# Designing a minibinder for a Paenibacillus HTH crp-type protein

The target is an HTH crp-type domain-containing protein from Paenibacillus.

Target sequence: MQNHRFNNELLRHLSYKLLTCTTASRINLLASVEERLASYLLTTQLQNEFGKEIHTPHIPEIASLIGTTARHVNRVIQKLSDDNILRKEQKKITVLDWERLDELSNGLRYE

Starting binder, 78 residues: SLREILERMREESDNSEELVALVEELVEDFLDAFYDAMDSNLSVEEKMRLIDIREDFILAVVSFLDEVMRRNEEAANN

Predicted complex (target, then binder):
């Protein structure tokens, strides 16, 4: 048995990421990526051991969970950073203004 | 058609890493276009149709990946 299973593991991982992208509620997809990212950040705040921070290596996983692309998530993060709602650093993202973030979520929650 | 595009990508790829990169780029390009359309002044009904198209697209890609994995398993058993 050669490397065929190793090659299939990459394909399987991509398949799982895509299936995760399809599990989002159809009603949640009517919300903008901005609303969905804001909602995701608010929903996960209780699980953040270092305050309200996002580590940037997790961006592709976050994009998959909210049903979009890492490129779109990064564009929204940049927009929110320009508006001083977030601060973008090399390896993490910090929420600066939770009230404005809550307004952007438009009441959407991921639980 | 989507199936033809995916088969061409598989034929052009020498290994799974190359195929994954091509499929990821295709999916990201599609989803970027999808979200550009969702940000426009479409009606709810038009947006629901786009959501259906997105679901069909993603599921077609998943089905293609599953088929490639089956082909790889069959080749390994021969």
């Amino acid at each position: 048995m050669q490397n065929h299973r190793f090659n299939n593991e990459l394909l399987r991982h991509l398949s799982y990421k895509l299936l995760t992208c399809t599990t989002a509620s159809r009603i949640n997809l009517l919300a903008s990526v901005e609303e969905r990212l804001a909602s995701y950040l608010l929903t996960t705040q209780l699980q953040n051991e270092f305050g309200k921070e996002i580590h940037t290596p997790h961006i592709p996983e976050i994009a998959s969970l909210i049903g979009t692309t890492a490129r779109h998530v990064n564009r929204v993060i940049q927009k929110l950073s320009d508006d001083n709602i977030l601060r973008k650093e090399q390896k993490k993202i910090t929420v600066l203004d939770w009230e404005r973030l809550d307004e952007l979520s438009n009441g959407l929650r991921y639980e | 058609s989507l199936r033809e595009i995916l088969e061409r990508m598989r034929e052009e790829s020498d290994n799974s890493e190359e195929l994954v990169a091509l499929v990821e780029e295709l999916v990201e390009d599609f989803l970027d276009a999808f979200y550009d359309a969702m940000d426009s002044n479409l009606s709810v009904e038009e947006k629901m149709r786009l959501i259906d198209i997105r679901e069909d697209f993603i599921l077609a890609v998943v089905s293609f990946l599953d088929e490639v994995m089956r082909r790889n398993e069959e080749a390994a058993n021969n």

Every structure and every change in binding described here is computed; nothing has been measured.

## 1. E17V/M69R

Q: E17, on the binder's helix 2, packs on the target's L10. M69, on helix 3, packs on the target's N8, L11 and R12, and its backbone hydrogen-bonds to N8. What's the verdict on E17V/M69R?

A: Unfavourable, with weaker predicted binding. The model gives no reliable pose, so the new contacts can't be read. One likely problem is R69, which brings a positive charge close to the target's own R12. The starting design remains the best design so far.

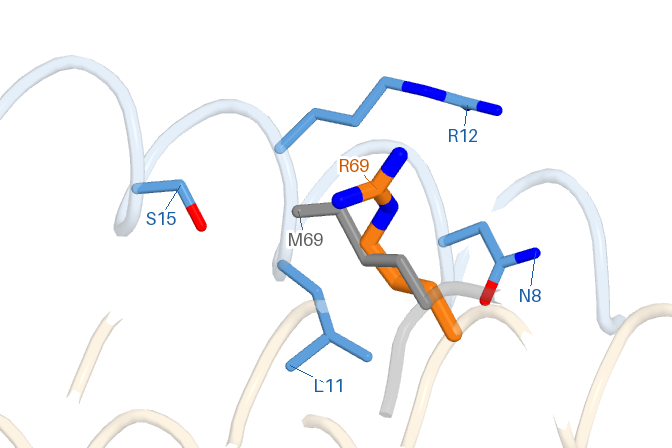
M69R with the target's N8, L11, R12 and S15; the old side chain is gray, the new one orange and the target blue. Here and below, any dashes link polar atoms that lie close in one sampled model; the text follows the consensus of the predictions, so the two can differ.

## 2. I58V/A76E

Q: I58, on helix 3, packs on the target's L18 and T22. A76, near the end of that helix, has no steady contact. I'm deciding whether to order the I58V/A76E variant of this binder. Does it bind the target better or worse than the best design so far?

A: Worse; binding is predicted to drop. No dependable pose comes back here either. Valine is smaller than isoleucine, so it may fill the space by L18 and T22 less well, though A76E could also contribute. The best design so far is unchanged.

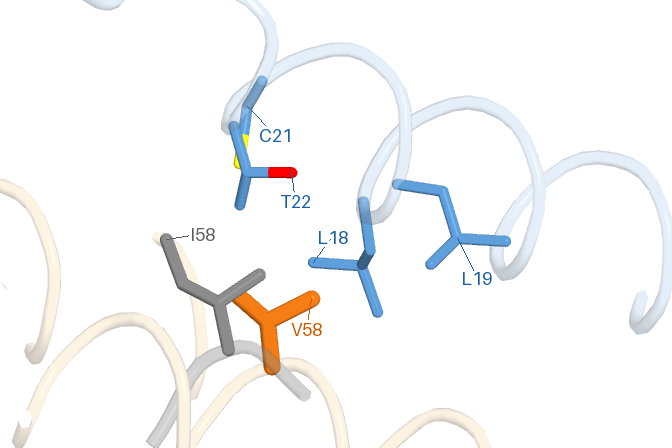
I58V beside the target's L18, L19, C21 and T22.

## 3. Y35E/L42I

Q: Y35, on helix 2, packs on the target's V33, R36, G67, T68 and H72, and hydrogen-bonds to R36 and to the backbone of G67. L42, in a loop, has no steady contact. If we swap in Y35E/L42I, does the binder hold onto the target any differently?

A: Yes, it's predicted to hold on far better. E35 touches fewer residues, keeping V33 and H72, but forms a salt bridge with R36. Pairing opposite charges probably helps. I42 still has no steady contact. Both swaps carry forward.

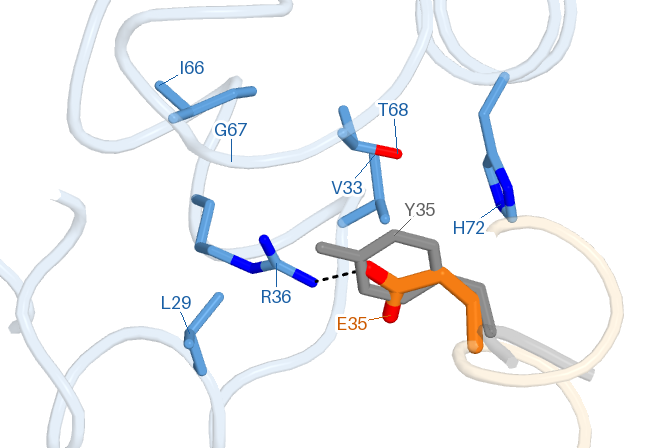
Y35E among the target's L29, V33, R36, I66, G67, T68 and H72.

## 4. M69R/N72L

Q: M69 still packs on the target's N8, L11 and R12. One helical turn along, N72 hydrogen-bonds to N8. Is M69R/N72L an upgrade?

A: No, a downgrade, and a large one by prediction. The pose is too uncertain to show new contacts. Arginine again puts positive charge near R12, while leucine can't replace the side-chain hydrogen bond of N72. The two effects can't be separated, and neither swap is kept.

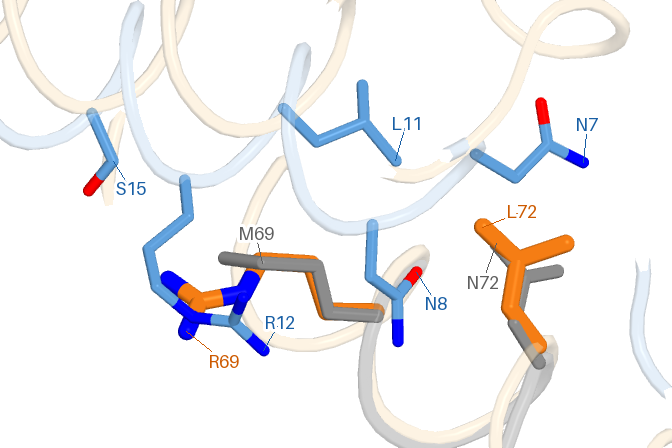
M69R/N72L, laid onto the earlier design's pose, near the target's N7, N8, L11, R12 and S15.

## 5. E55G/V62N

Q: Both residues are on helix 3. E55 forms a salt bridge with the target's R26, and V62 packs on L18 and L19. How does E55G/V62N stack up against the best design so far on binding?

A: Behind it, the model predicts. G55 has no steady contact, so the salt bridge is gone. N62 gains a hydrogen bond to S15 and still packs on L18, but loses L19. A polar side chain probably suits this greasy spot less well than valine. The best design so far stands.

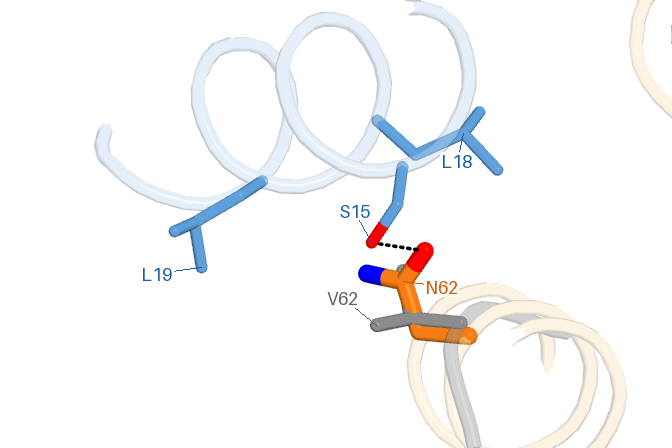
V62N beside the target's S15, L18 and L19.

## 6. E35Y/I42L/R54F

Q: This trial reverses both swaps from trial 3 and adds a third. E35 packs on the target's V33 and H72 and pairs with R36; I42 touches nothing steadily. R54, on helix 3, packs on L29, and its side chain hydrogen-bonds to the backbone of C21 and G67. In what direction, if any, would E35Y/I42L/R54F move binding to the target?

A: Downward, and far, by prediction. Y35 packs on C21, G67 and T68 and hydrogen-bonds to the backbone of G67, but the R36 salt bridge is gone. F54 has no steady contact, and phenylalanine's side chain can't form R54's hydrogen bonds. E35, I42 and R54 all stay.

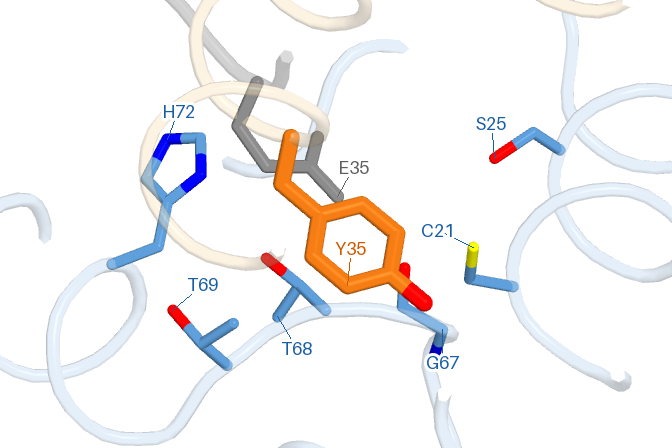
E35Y near the target's C21, S25, G67, T68, T69 and H72, with the old binder laid onto the new pose.

## 7. V44F/I58L

Q: V44, near the start of helix 3, has no steady contact. I58 packs on the target's L18 and T22. What's the verdict on V44F/I58L?

A: Favourable: binding is predicted to improve. F44 now packs on L30, and L58 on C21 and T22. Nearby, L59 picks up T22 and D66 hydrogen-bonds to S15, while M48 loses L30. The larger, greasy F44 probably helps by covering L30, but L58 may share the credit. Both swaps carry forward.

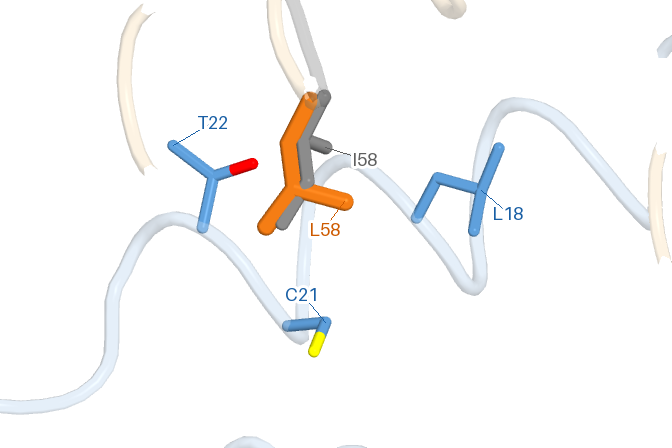
I58L beside the target's L18, C21 and T22.

## 8. D14E/I51D

Q: D14, in the loop before helix 2, only grazes the target's F6. I51, on helix 3, packs on R26, L29 and L30. I'm deciding whether to order the D14E/I51D variant. Does it bind better or worse than the best design so far?

A: Worse; binding is predicted to drop a long way. There's no trustworthy pose to inspect. I51D is the likelier problem, since it puts a charge where a greasy side chain met two leucines. D14 and I51 stay.

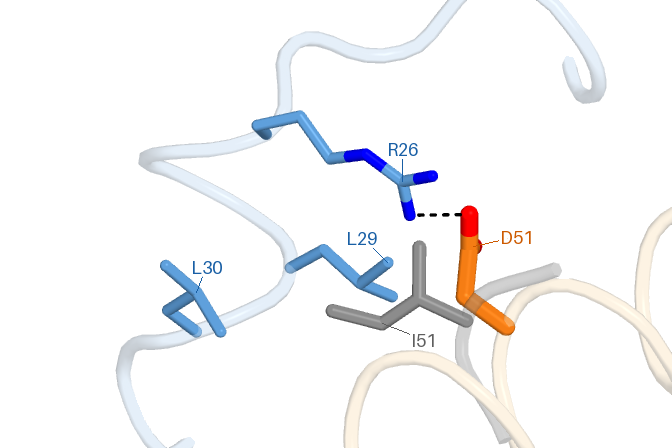
I51D against the target's R26, L29 and L30.

## 9. S13L/L31A/L59V

Q: S13, in the loop before helix 2, has no steady contact. L31, on helix 2, packs on the target's T69, and L59, on helix 3, packs on T22. With S13L/L31A/L59V swapped in, does the binder hold onto the target any differently?

A: Yes, it's predicted to lose much of its hold. The model can't place this variant with confidence. L31A and L59V both shrink side chains that touch the target, which may cost contact, but the trial can't apportion blame. None of the three is kept.

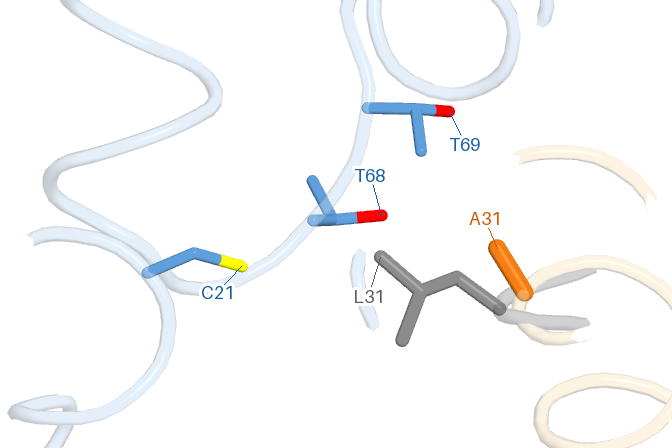
L31A, laid onto the earlier design's pose, near the target's C21, T68 and T69.

## 10. F44Y/L58Y

Q: F44 packs on the target's L30, and L58 on C21 and T22. Is F44Y/L58Y an upgrade?

A: No, a downgrade, by prediction. Y44 still packs on L30, and Y58 reaches L18 as well as C21 and T22. S13 gains F6 and S16 gains L11, while L59 loses T22. The contact list doesn't explain the drop; the added hydroxyls may sit poorly among greasy neighbours. F44 and L58 stay.

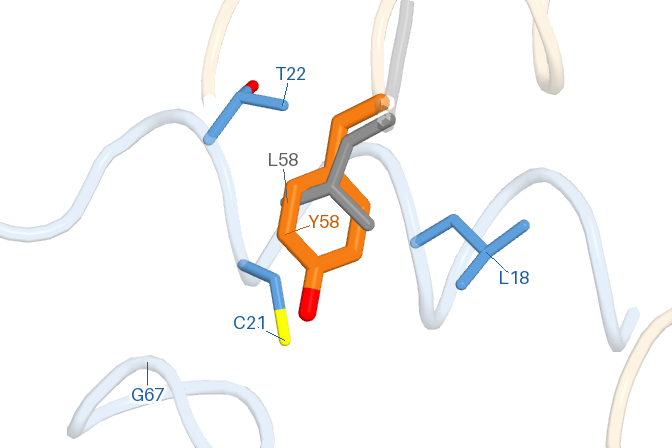
L58Y near the target's L18, C21, T22 and G67.

## 11. S16Y/E28Q

Q: S16, at the start of helix 2, packs on the target's N7 and L10, and its side chain hydrogen-bonds to the backbone of N7. E28, further along, packs on T69 and R71, forms a salt bridge with R71 and also makes a backbone hydrogen bond to it. How does S16Y/E28Q stack up against the best design so far?

A: Far behind it, by prediction. The new contacts can't be resolved. Glutamine is neutral, so the salt bridge with R71 can't form, and tyrosine may be too bulky at 16. Either could be responsible, and both originals stay.

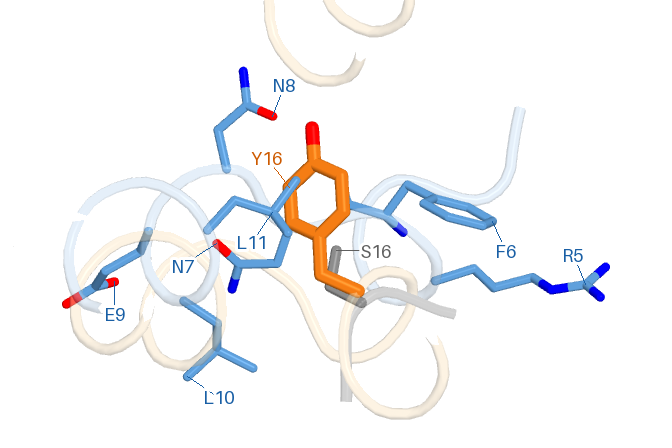
S16Y, laid onto the earlier design's pose, near the target's R5, F6, N7, N8, E9, L10 and L11.

## 12. S16A/V27H/L31N

Q: All three residues are on helix 2. S16 touches the target's N7 and L10, V27 packs on L18, and L31 packs on T69. In what direction, if any, would S16A/V27H/L31N move binding?

A: Upward, the model predicts. A16 packs on F6, N7, L10 and L11, with a backbone-to-backbone hydrogen bond to R5. H27 keeps L18 and adds T69. N31 packs on T68 and T69 and hydrogen-bonds to T68, a plausible gain from a polar side chain beside threonines. S13 and L19 also reach F6. All three swaps carry forward, with the credit shared.

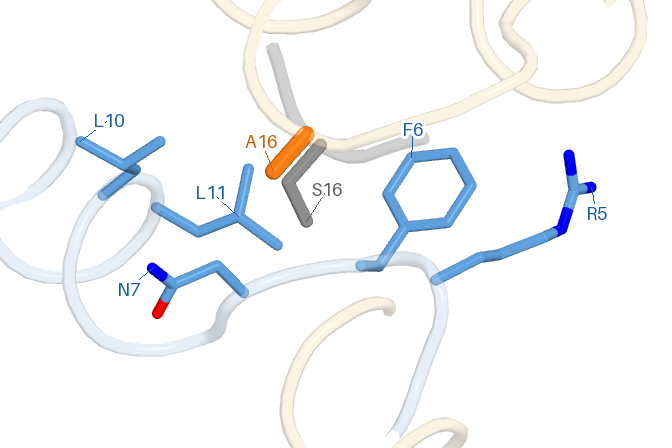
S16A beside the target's R5, F6, N7, L10 and L11.

## 13. D14E/A16E

Q: D14's backbone now hydrogen-bonds to the target's R5. A16 packs on F6, N7, L10 and L11 and bonds to R5 through its backbone. What's the verdict on D14E/A16E?

A: Neutral. Predicted binding is about unchanged. E16's side chain hydrogen-bonds to the backbone of N8, E9, L10 and L11, but the R5 bonds go, and S13 leaves F6. Gains and losses may roughly cancel. The best design so far keeps D14 and A16.

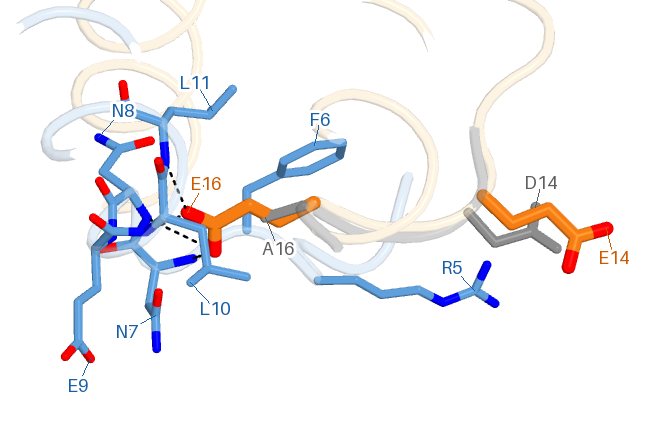
D14E/A16E near the target's R5, F6, N7, N8, E9, L10 and L11.

## 14. V20L/E73F

Q: V20, on helix 2, packs on the target's L10 and L14. E73, late in helix 3, only brushes N8 and R12. Would the V20L/E73F variant, if ordered, bind better or worse than the best design so far?

A: Worse, and by a wide margin in the prediction. With no firm pose, the cause stays open. Leucine is greasy like valine but larger, so it may crowd this spot; E73F is an equal suspect. V20 and E73 stay.

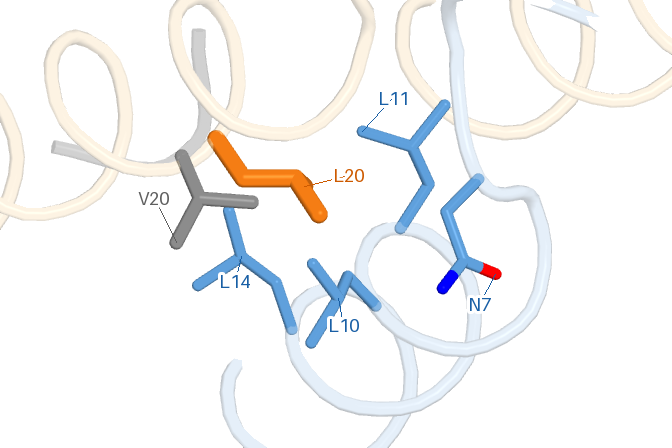
V20L, laid onto the earlier design's pose, near the target's N7, L10, L11 and L14.

## 15. E17W/F44I/M48S

Q: E17 packs on the target's L10 and F44 on L30, while M48, on helix 3, makes only slight contact with R26 and L30. If we swap in E17W/F44I/M48S, does the binder hold on any differently?

A: Not really; predicted binding is about the same. W17 still packs on L10 and I44 on L30. S48 gains hydrogen bonds to R26, but E55 loses its salt bridge there, which may offset them. The best design so far is unchanged.

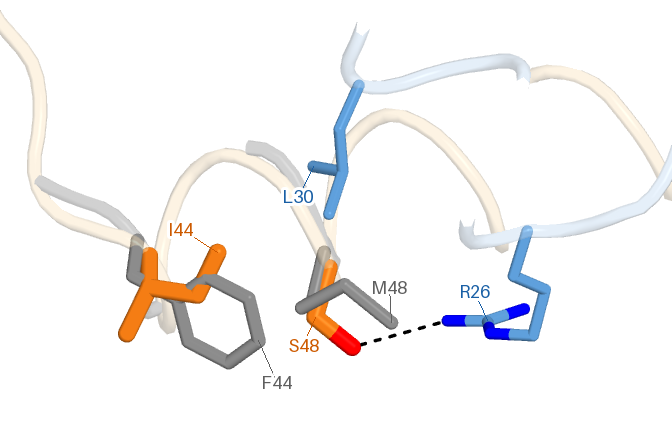
F44I/M48S near the target's R26 and L30.

## 16. S13D/A76Y

Q: S13 packs on the target's F6, and its backbone hydrogen-bonds to R5. A76 barely meets Q2. Is S13D/A76Y an upgrade?

A: No, a steep downgrade, by prediction. The pose is unclear, and the earlier contacts don't explain so large a drop. A charged D13 beside greasy F6 is one possible cause. S13 and A76 stay.

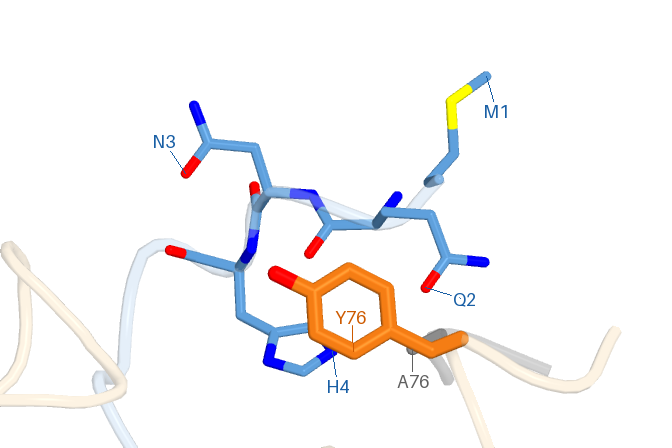
A76Y, laid onto the earlier design's pose, near the target's M1, Q2, N3 and H4.

## 17. N31M/E35A/M48Q

Q: N31 packs on the target's T68 and T69 and hydrogen-bonds to T68. E35 packs on V33 and H72 and pairs with R36. M48 lightly touches R26 and L30. How does N31M/E35A/M48Q stack up against the best design so far?

A: Far behind it, by prediction. M31 keeps only T69, and A35 barely reaches H72. Q48 does gain hydrogen bonds to R26. Losing the charge pair with R36 is a likely cost, though N31M may add to it. None of these swaps is kept.

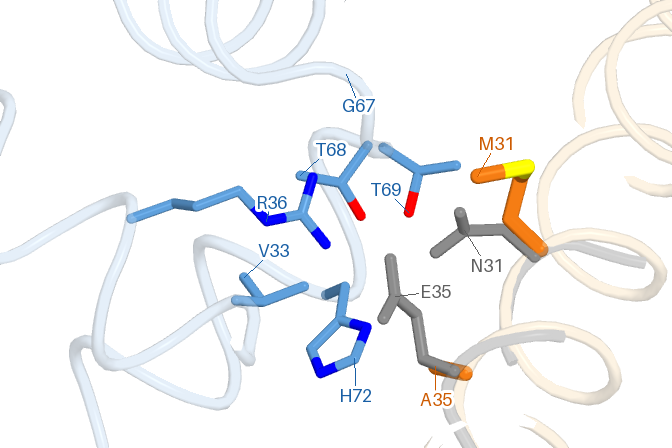
N31M/E35A near the target's V33, R36, G67, T68, T69 and H72.

The overall best is the design from trial 12, carrying Y35E, L42I, V44F, I58L, S16A, V27H and L31N. It is predicted to bind far better than the starting design.

Final binder: SLREILERMREESDNAEELVALVEELHEDFNDAFEDAMDSNISFEEKMRLIDIREDFLLAVVSFLDEVMRRNEEAANN

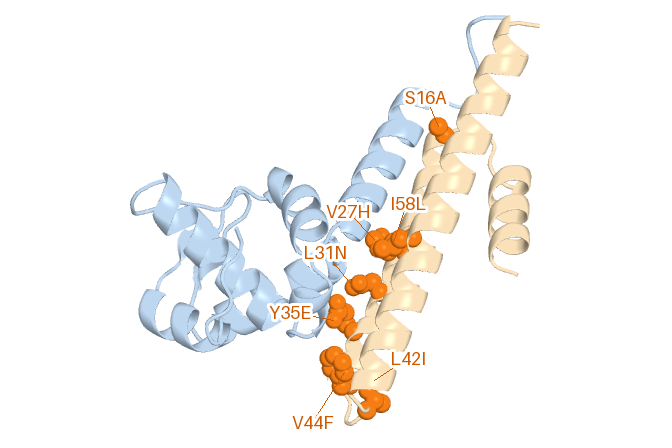
The whole complex, with the target pale blue, the binder pale orange and the side chains that differ from the start shown as orange spheres.

## What this target wants from a binder

The predictions favor a greasy helix 3 with well-placed charges around it. Position 58 does best with leucine; the variants with valine or tyrosine there fall behind. Position 44 suits a greasy side chain over the target's L30. Keep 51 and 62 greasy too, and avoid arginine at 69, near R12, although every trial at these positions included other swaps.

On helix 2, the clearest preference is an acid at 35, facing R36: both variants that remove it fall far behind, each alongside other swaps. E28 beside R71 and E55 beside R26 follow the same logic, with less certainty. At 31, asparagine suits T68 and T69, while the variants with alanine or methionine do poorly.

Position 16 favors small alanine and seems to tolerate glutamate, but tyrosine is a risk. Valine at 20 and serine at 13 are safest left alone. Because most swaps were tried together, the preferences at single positions remain inferences.